The target is a WXG100 family type VII secretion target from Ruminococcus, possibly a single domain of it.

Target sequence: MTKYQLYCNFNLANKKADELDEIANSIKILANIRISDNINQIRANWSGDASNEFIKKLNAFSEKCKREADSISDIANTIRRVAKRTYDTEMKALEISRKRTYK

Starting nanobody binder, numbered sequentially like the target: QVQLQESGGGLVQAGGSLRLSCAASGSISSLDVMGWYRQAPGKEREFVAAIGSGGLTTYADSVKGRFTISRDNAKNTVYLQMNSLKPEDTAVYYCAVIRNNGTITYYWGQGTQVTVSS

The predicted pose of the binder on its target:
Amino acid sequence: MTKYQLYCNFNLANKKADELDEIANSIKILANIRISDNINQIRANWSGDASNEFIKKLNAFSEKCKREADSISDIANTIRRVAKRTYDTEMKALEISRKRTYK
Amino acid sequence: QVQLQESGGGLVQAGGSLRLSCAASGSISSLDVMGWYRQAPGKEREFVAAIGSGGLTTYADSVKGRFTISRDNAKNTVYLQMNSLKPEDTAVYYCAVIRNNGTITYYWGQGTQVTVSS
């Protein structure tokens, strides 16, 4: 039925948005693990002003990875908003069509 | 809050294989990353492998190509298949759940001993 199809499409879109959130969160955590490991190895084997500057750049890169992952989460939220607006609009259109039929 | 139960450790000869398992229970988020760290006697705990809930993985360079991490999200269980084991892989292996709540938080298991003999 048309109502059933709208519901299924809404659920599918939300499921895909959830998958994007999982990817974004995984990127943040996994990048943090690897960058932290690299910083620890540098501190153990290299010291001085040059190594401190390199560690600063690695921390800046970690922050960039976080911002890029946040962009993926923003896409997921956009998918959710569009899916809900589409669902609500199409359901209202079906109710208006039904009322016209009974006139 | 998070409970971790490791299994699969033991004694194995060099070149052999072991498969570690870790089941997580309690307050588990569907977004949690799961992983393995290890600590050899006299050394700091070091990263081994991690896997996100969507299957994205990363490995320490020392184990890449020999170890494979996988997870079963329905069971909240992570596995570490360790092949081509070397004496330098001897360590206590710790399961971890890693969560981002604005800061990165680690939850640790009790550890399982892996001993690789020459």

All structures and binding effects here are model predictions, so experiments might show otherwise.

## Positions 56, 98 and 99

Do the binder swaps L56W, I98Y and R99I raise, lower or preserve predicted binding? They lower it sharply, leaving no reliable docking. In the starting design, CDR2's L56 rests against target S26 and L30, while CDR3's I98 lies on target I29 and R99 grazes it. Two large rings may crowd this patch.

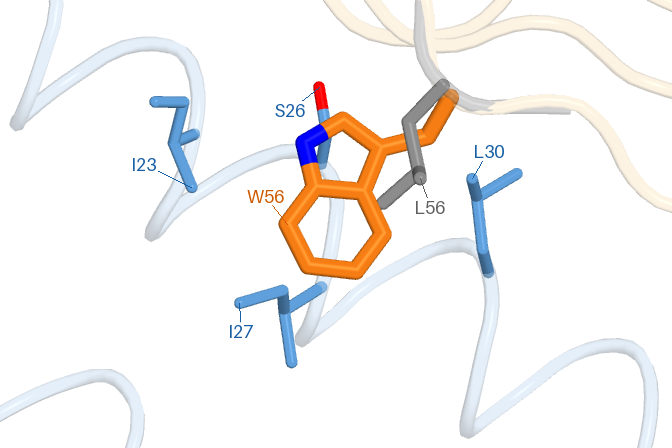
L56W overlaid on the earlier pose near target S26 and L30, with the old side chain gray, the new one orange and target residues blue. Here and below, any dashes link polar atoms that lie close in one sampled model; some don't hold up in repeat predictions, and the text doesn't count them.

## Positions 33, 57 and 99

Relative to the current lead, would V33K, T57D and R99N be expected to raise or lower binding? Lower it, most likely by a lot, and the model cannot place this variant. V33, in CDR1, covers target I29, and T57 brushes target L30. Putting charges beside these hydrophobic residues could be costly.

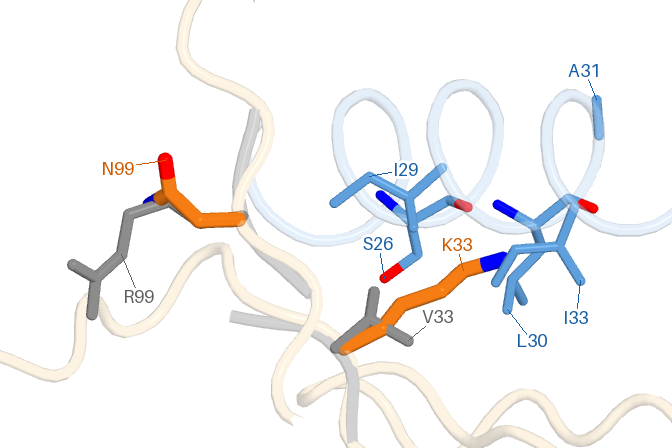
V33K and R99N overlaid on the earlier pose near target I29, L30 and I33.

## Positions 50, 56 and 99

If we introduce A50S, L56A and R99L, should we expect the binder to improve? No, expect a steep decline, with no convincing complex. A50 lightly touches target L30 and I33, where serine would add polarity, and alanine removes most of the side chain with which L56 reaches target S26 and L30. Either could matter, as could losing R99.

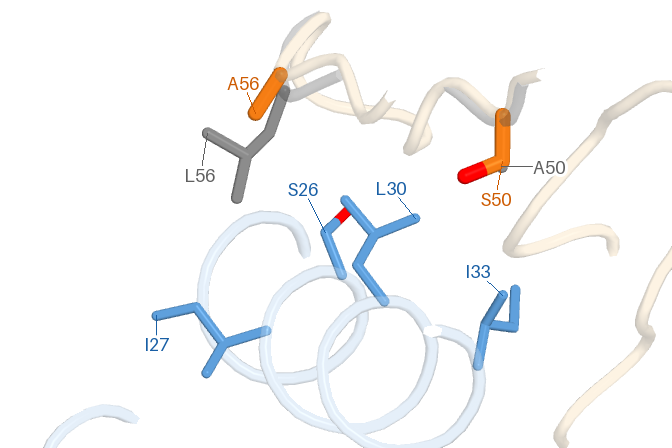
L56A and A50S overlaid on the earlier pose near target S26, L30 and I33.

## Positions 59 and 100

Is the Y59R, N100H variant expected to keep, gain or lose binding? It is likely to keep it, so the lead stays. Binder residue 59 hydrogen-bonds to target R34 through its backbone, which arginine can do as well as tyrosine. In CDR3, H100 rests on target I29 as N100 does.

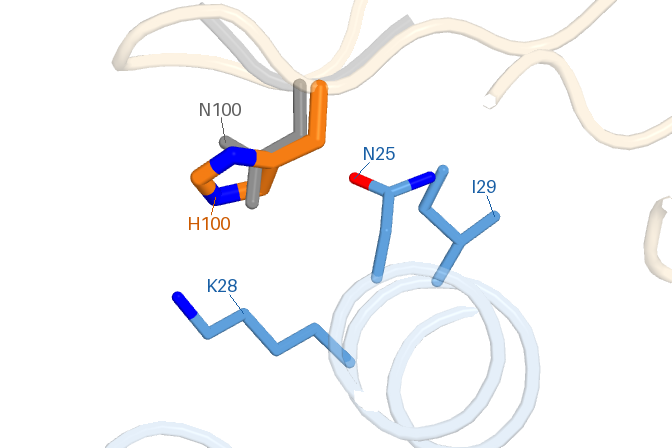
N100H near target N25, K28 and I29.

## Positions 33, 57 and 58

Are V33F, T57I and T58D a predicted help, a hindrance or neither? A large hindrance, with no trustworthy binding position. In the lead, V33 meets target I29, T57 skims target L30, and T58 sits against both L30 and R34. Aspartate might seem a partner for that arginine, but it gives up threonine's methyl group and puts a charge beside leucine.

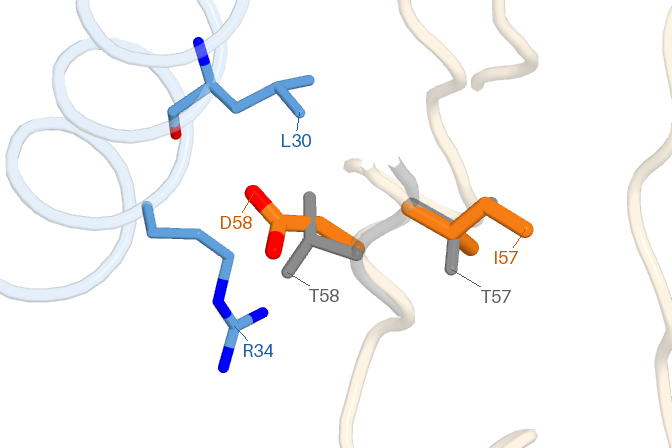
T58D and T57I overlaid on the earlier pose near target L30 and R34.

## Positions 33, 53 and 58

Do V33F, S53G and T58D raise, lower or preserve modelled binding? They lower it greatly, and the docking is again uncertain. Binder S53 has only glancing contact with target E22 and S26. The two swaps shared with the previous variant are likelier causes, though these results cannot separate them.

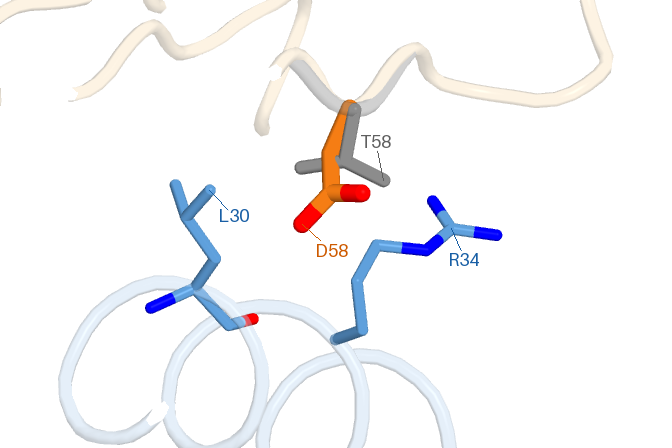
T58D overlaid on the earlier pose near target L30 and R34.

## Positions 58 and 98

Would T58D with I98L be expected to raise or lower binding? Lower it, probably severely, with no dependable complex. Leucine keeps the hydrophobic character of binder I98 beside target I29, though it changes the shape. T58D is common to three steep declines, which suggests that the surface at target L30 disfavors aspartate, but it is never tested alone.

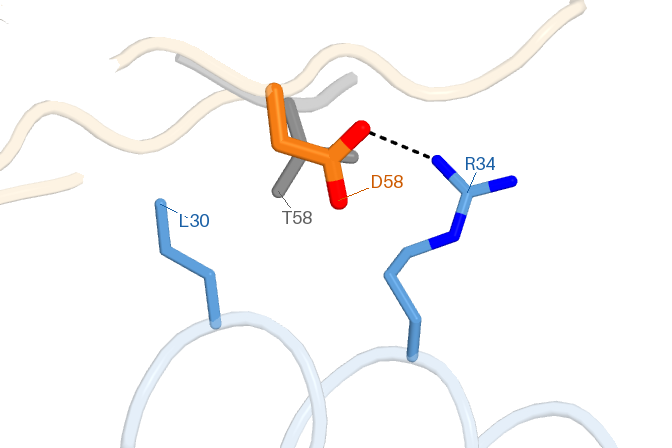
T58D near target L30 and R34.

## Positions 56, 57 and 59

With L56F, T57I and Y59M, should we expect improvement? No, expect a decline. Binder F56 keeps leucine's contact with target S26 but loses the one with L30. I57 still only grazes target L30, and M59 retains the backbone bond to target R34. A flat ring at 56 may fit less well than branched leucine.

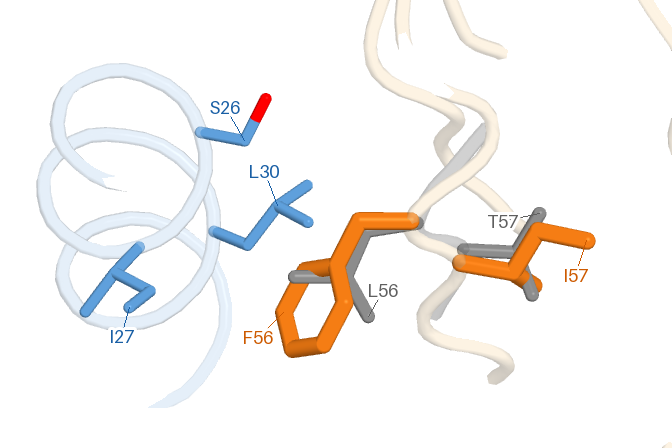
L56F and T57I near target S26, I27 and L30.

## Positions 53 and 59

Should the S53N, Y59H variant keep, gain or lose predicted binding? It is likely to keep it, and neither swap is adopted. Binder N53 turns serine's faint contact with target E22 into a hydrogen bond, while H59 preserves the backbone bond to target R34. The contacts do not explain why the extra bond brings no net gain.

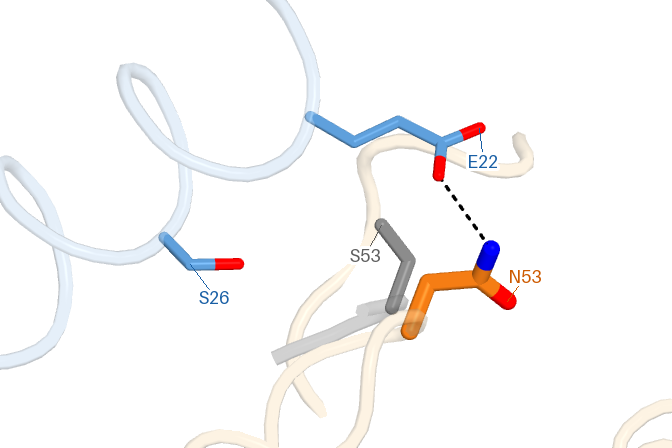
S53N near target E22 and S26.

## Positions 51 and 52

What is the predicted verdict on I51K and G52S: help, hindrance or neither? A help, and both carry forward in the new lead. K51 gives up isoleucine's faint contact with target L30, while S52 brushes target E22 as well as the S26 that glycine skims.

Nearby, binder S53 and the backbone of G54 gain hydrogen bonds to target E22, though T58 loses its hold on target L30. The pair may reshape CDR2 to suit the glutamate, but neither swap can take sole credit.

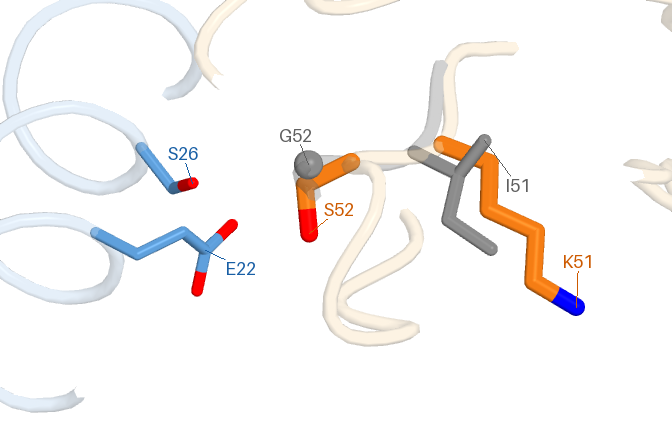
G52S and I51K near target E22 and S26.

## Positions 33, 56 and 98

Do V33W, L56Y and I98W raise, lower or preserve predicted binding? They lower it drastically, and no credible docking emerges. In the current lead, V33 meets target I29, L56 meets target L30, and I98 spans target I29 and I33. Three bulky aromatics at once probably overfill the space along this helix.

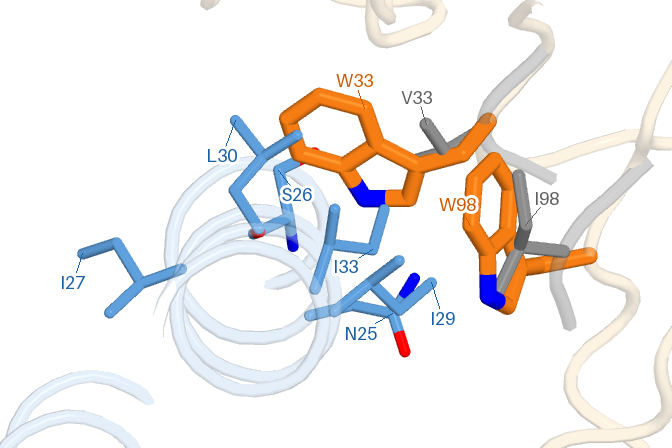
V33W and I98W overlaid on the earlier pose near target I29, L30 and I33.

## Positions 53, 54 and 106

Would S53Y, G54I and Y106D be expected to raise or lower binding? Lower it, most likely. Both CDR2 hydrogen bonds to target E22 give way to packing, with Y53 against E22 and I54 against target E22, I23 and S26. D106 loses tyrosine's light touch on target N32 and I33.

Binder S30 gains a hydrogen bond to target E22, and L31 reaches target D21. However, framework F47 leaves target R34 and D37, and I104 leaves target I29. Added bulk at one end may tilt the binder away from the other.

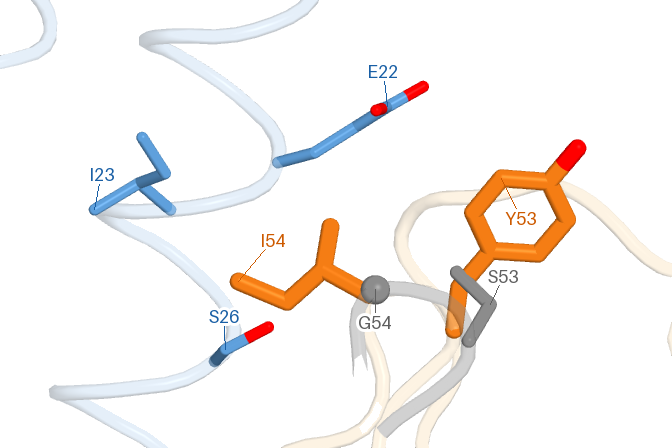
G54I and S53Y near target E22, I23 and S26.

## Positions 31 and 106

If we introduce L31G and Y106A, should the binder improve? No, a decline is expected. In CDR1, G31 keeps the backbone bond to target N25 but lacks the side chain that leucine lays against target E22 and N25. A106 no longer reaches target N32 or I33. The CDR2 bonds to target E22 and I104's contact with target I29 also vanish, suggesting that the trimmed side chains help seat their neighbors.

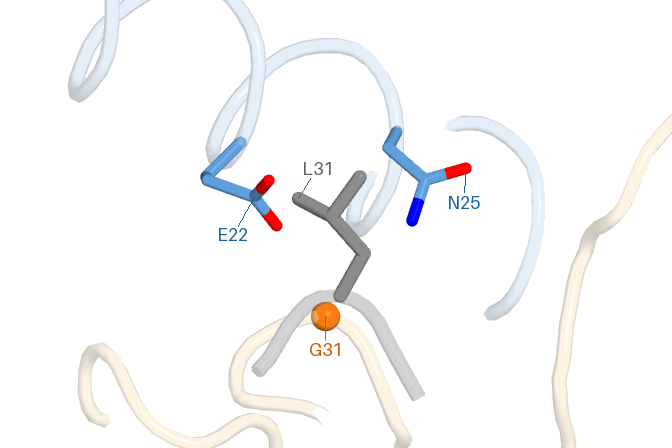
L31G near target E22 and N25.

## Positions 33, 101 and 105

Is the V33F, N101R, T105I variant expected to keep, gain or lose binding? It is likely to gain, and it becomes the current lead. Binder F33 covers target S26 as well as valine's partner, I29. Positions 101 and 105 make no lasting target contact before or after. T58 regains target L30 and Y106 hydrogen-bonds to target N32, while L56 loosens from L30 and the CDR2 bonds to target E22 disappear.

The ring's wider coverage is a plausible cause, although the other swaps could act indirectly. Both earlier V33F variants carry T58D, which strengthens the suspicion against that aspartate.

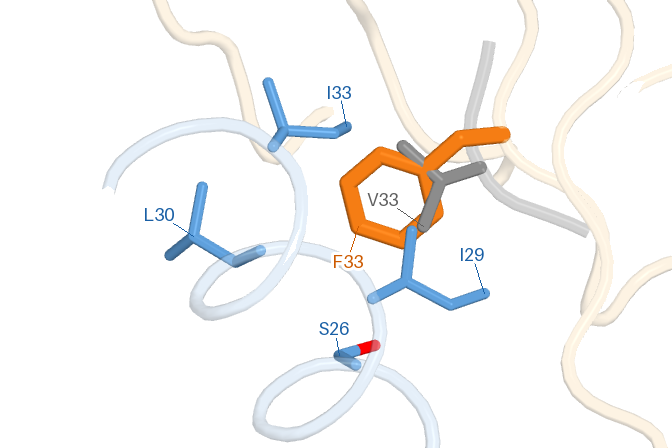
V33F near target S26, I29, L30 and I33.

## Positions 56 and 98

Are L56H and I98Y predicted to help, hinder or do neither? They hinder greatly, leaving the binder's placement unresolved. L56 now only skims target S26 and L30, whereas I98 sits firmly against target I29 and I33. Tyrosine may be too large and polar for that spot, though histidine could share the blame.

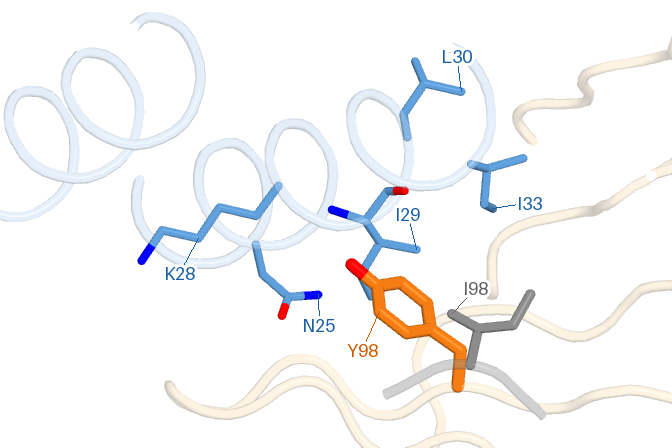
I98Y overlaid on the earlier pose near target I29, L30 and I33.

## Positions 31 and 33

Do L31Y and F33M raise, lower or preserve computed binding? They lower it substantially. Both keep their existing contacts, with Y31 adding target D21 and M33 adding target L30. Yet binder T58 slips off target R34, and Y106 loses its bond to target N32. Those losses may contribute, but the contacts do not fully explain so large a drop.

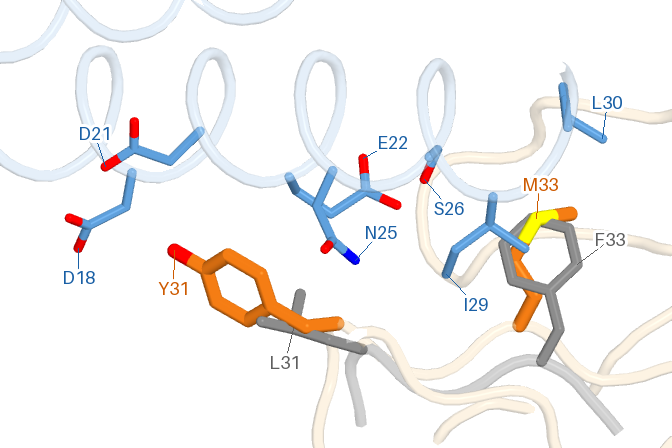
L31Y and F33M near target D21, E22, N25, S26, I29 and L30.

## What this target wants

The best design carries V33F, I51K, G52S, N101R and T105I. Its predicted binding is far better than the starting design's, with moderate confidence in the interface.

Final sequence: QVQLQESGGGLVQAGGSLRLSCAASGSISSLDFMGWYRQAPGKEREFVAAKSSGGLTTYADSVKGRFTISRDNAKNTVYLQMNSLKPEDTAVYYCAVIRNRGTIIYYWGQGTQVTVSS

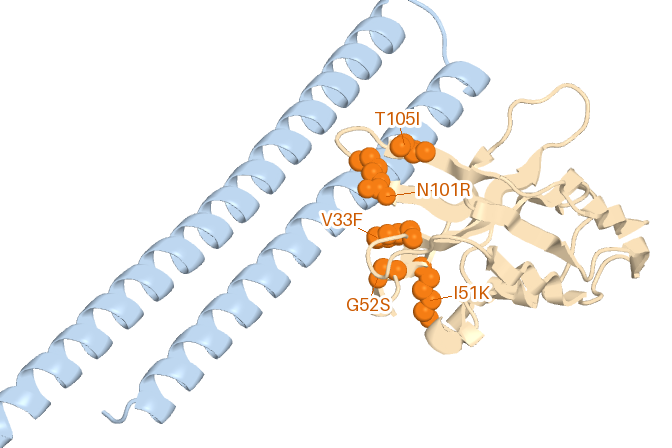
The whole final complex, with the target pale blue, the binder pale orange and side chains that differ from the start as orange spheres.

The predictions favor hydrophobic cover for target I29 and I33, supplied by phenylalanine at binder positions 33 and 47 and isoleucine at 98 and 104. Binder L31 lies against target E22 and N25, and uncharged T58 against target L30 and R34. Polar contacts complete the interface: binder D61 forms a salt bridge with target R34, N100 and the backbone of 31 bond to target N25, and Y106 bonds to target N32. Position 59 bonds to target R34 through its backbone and appears to tolerate arginine or histidine.

The predictions disfavor variants with aspartate at 58, lysine or tryptophan at 33, or replacements for binder L31, L56, I98 or R99. Since swaps always come in groups, these cautions about single positions remain inferences.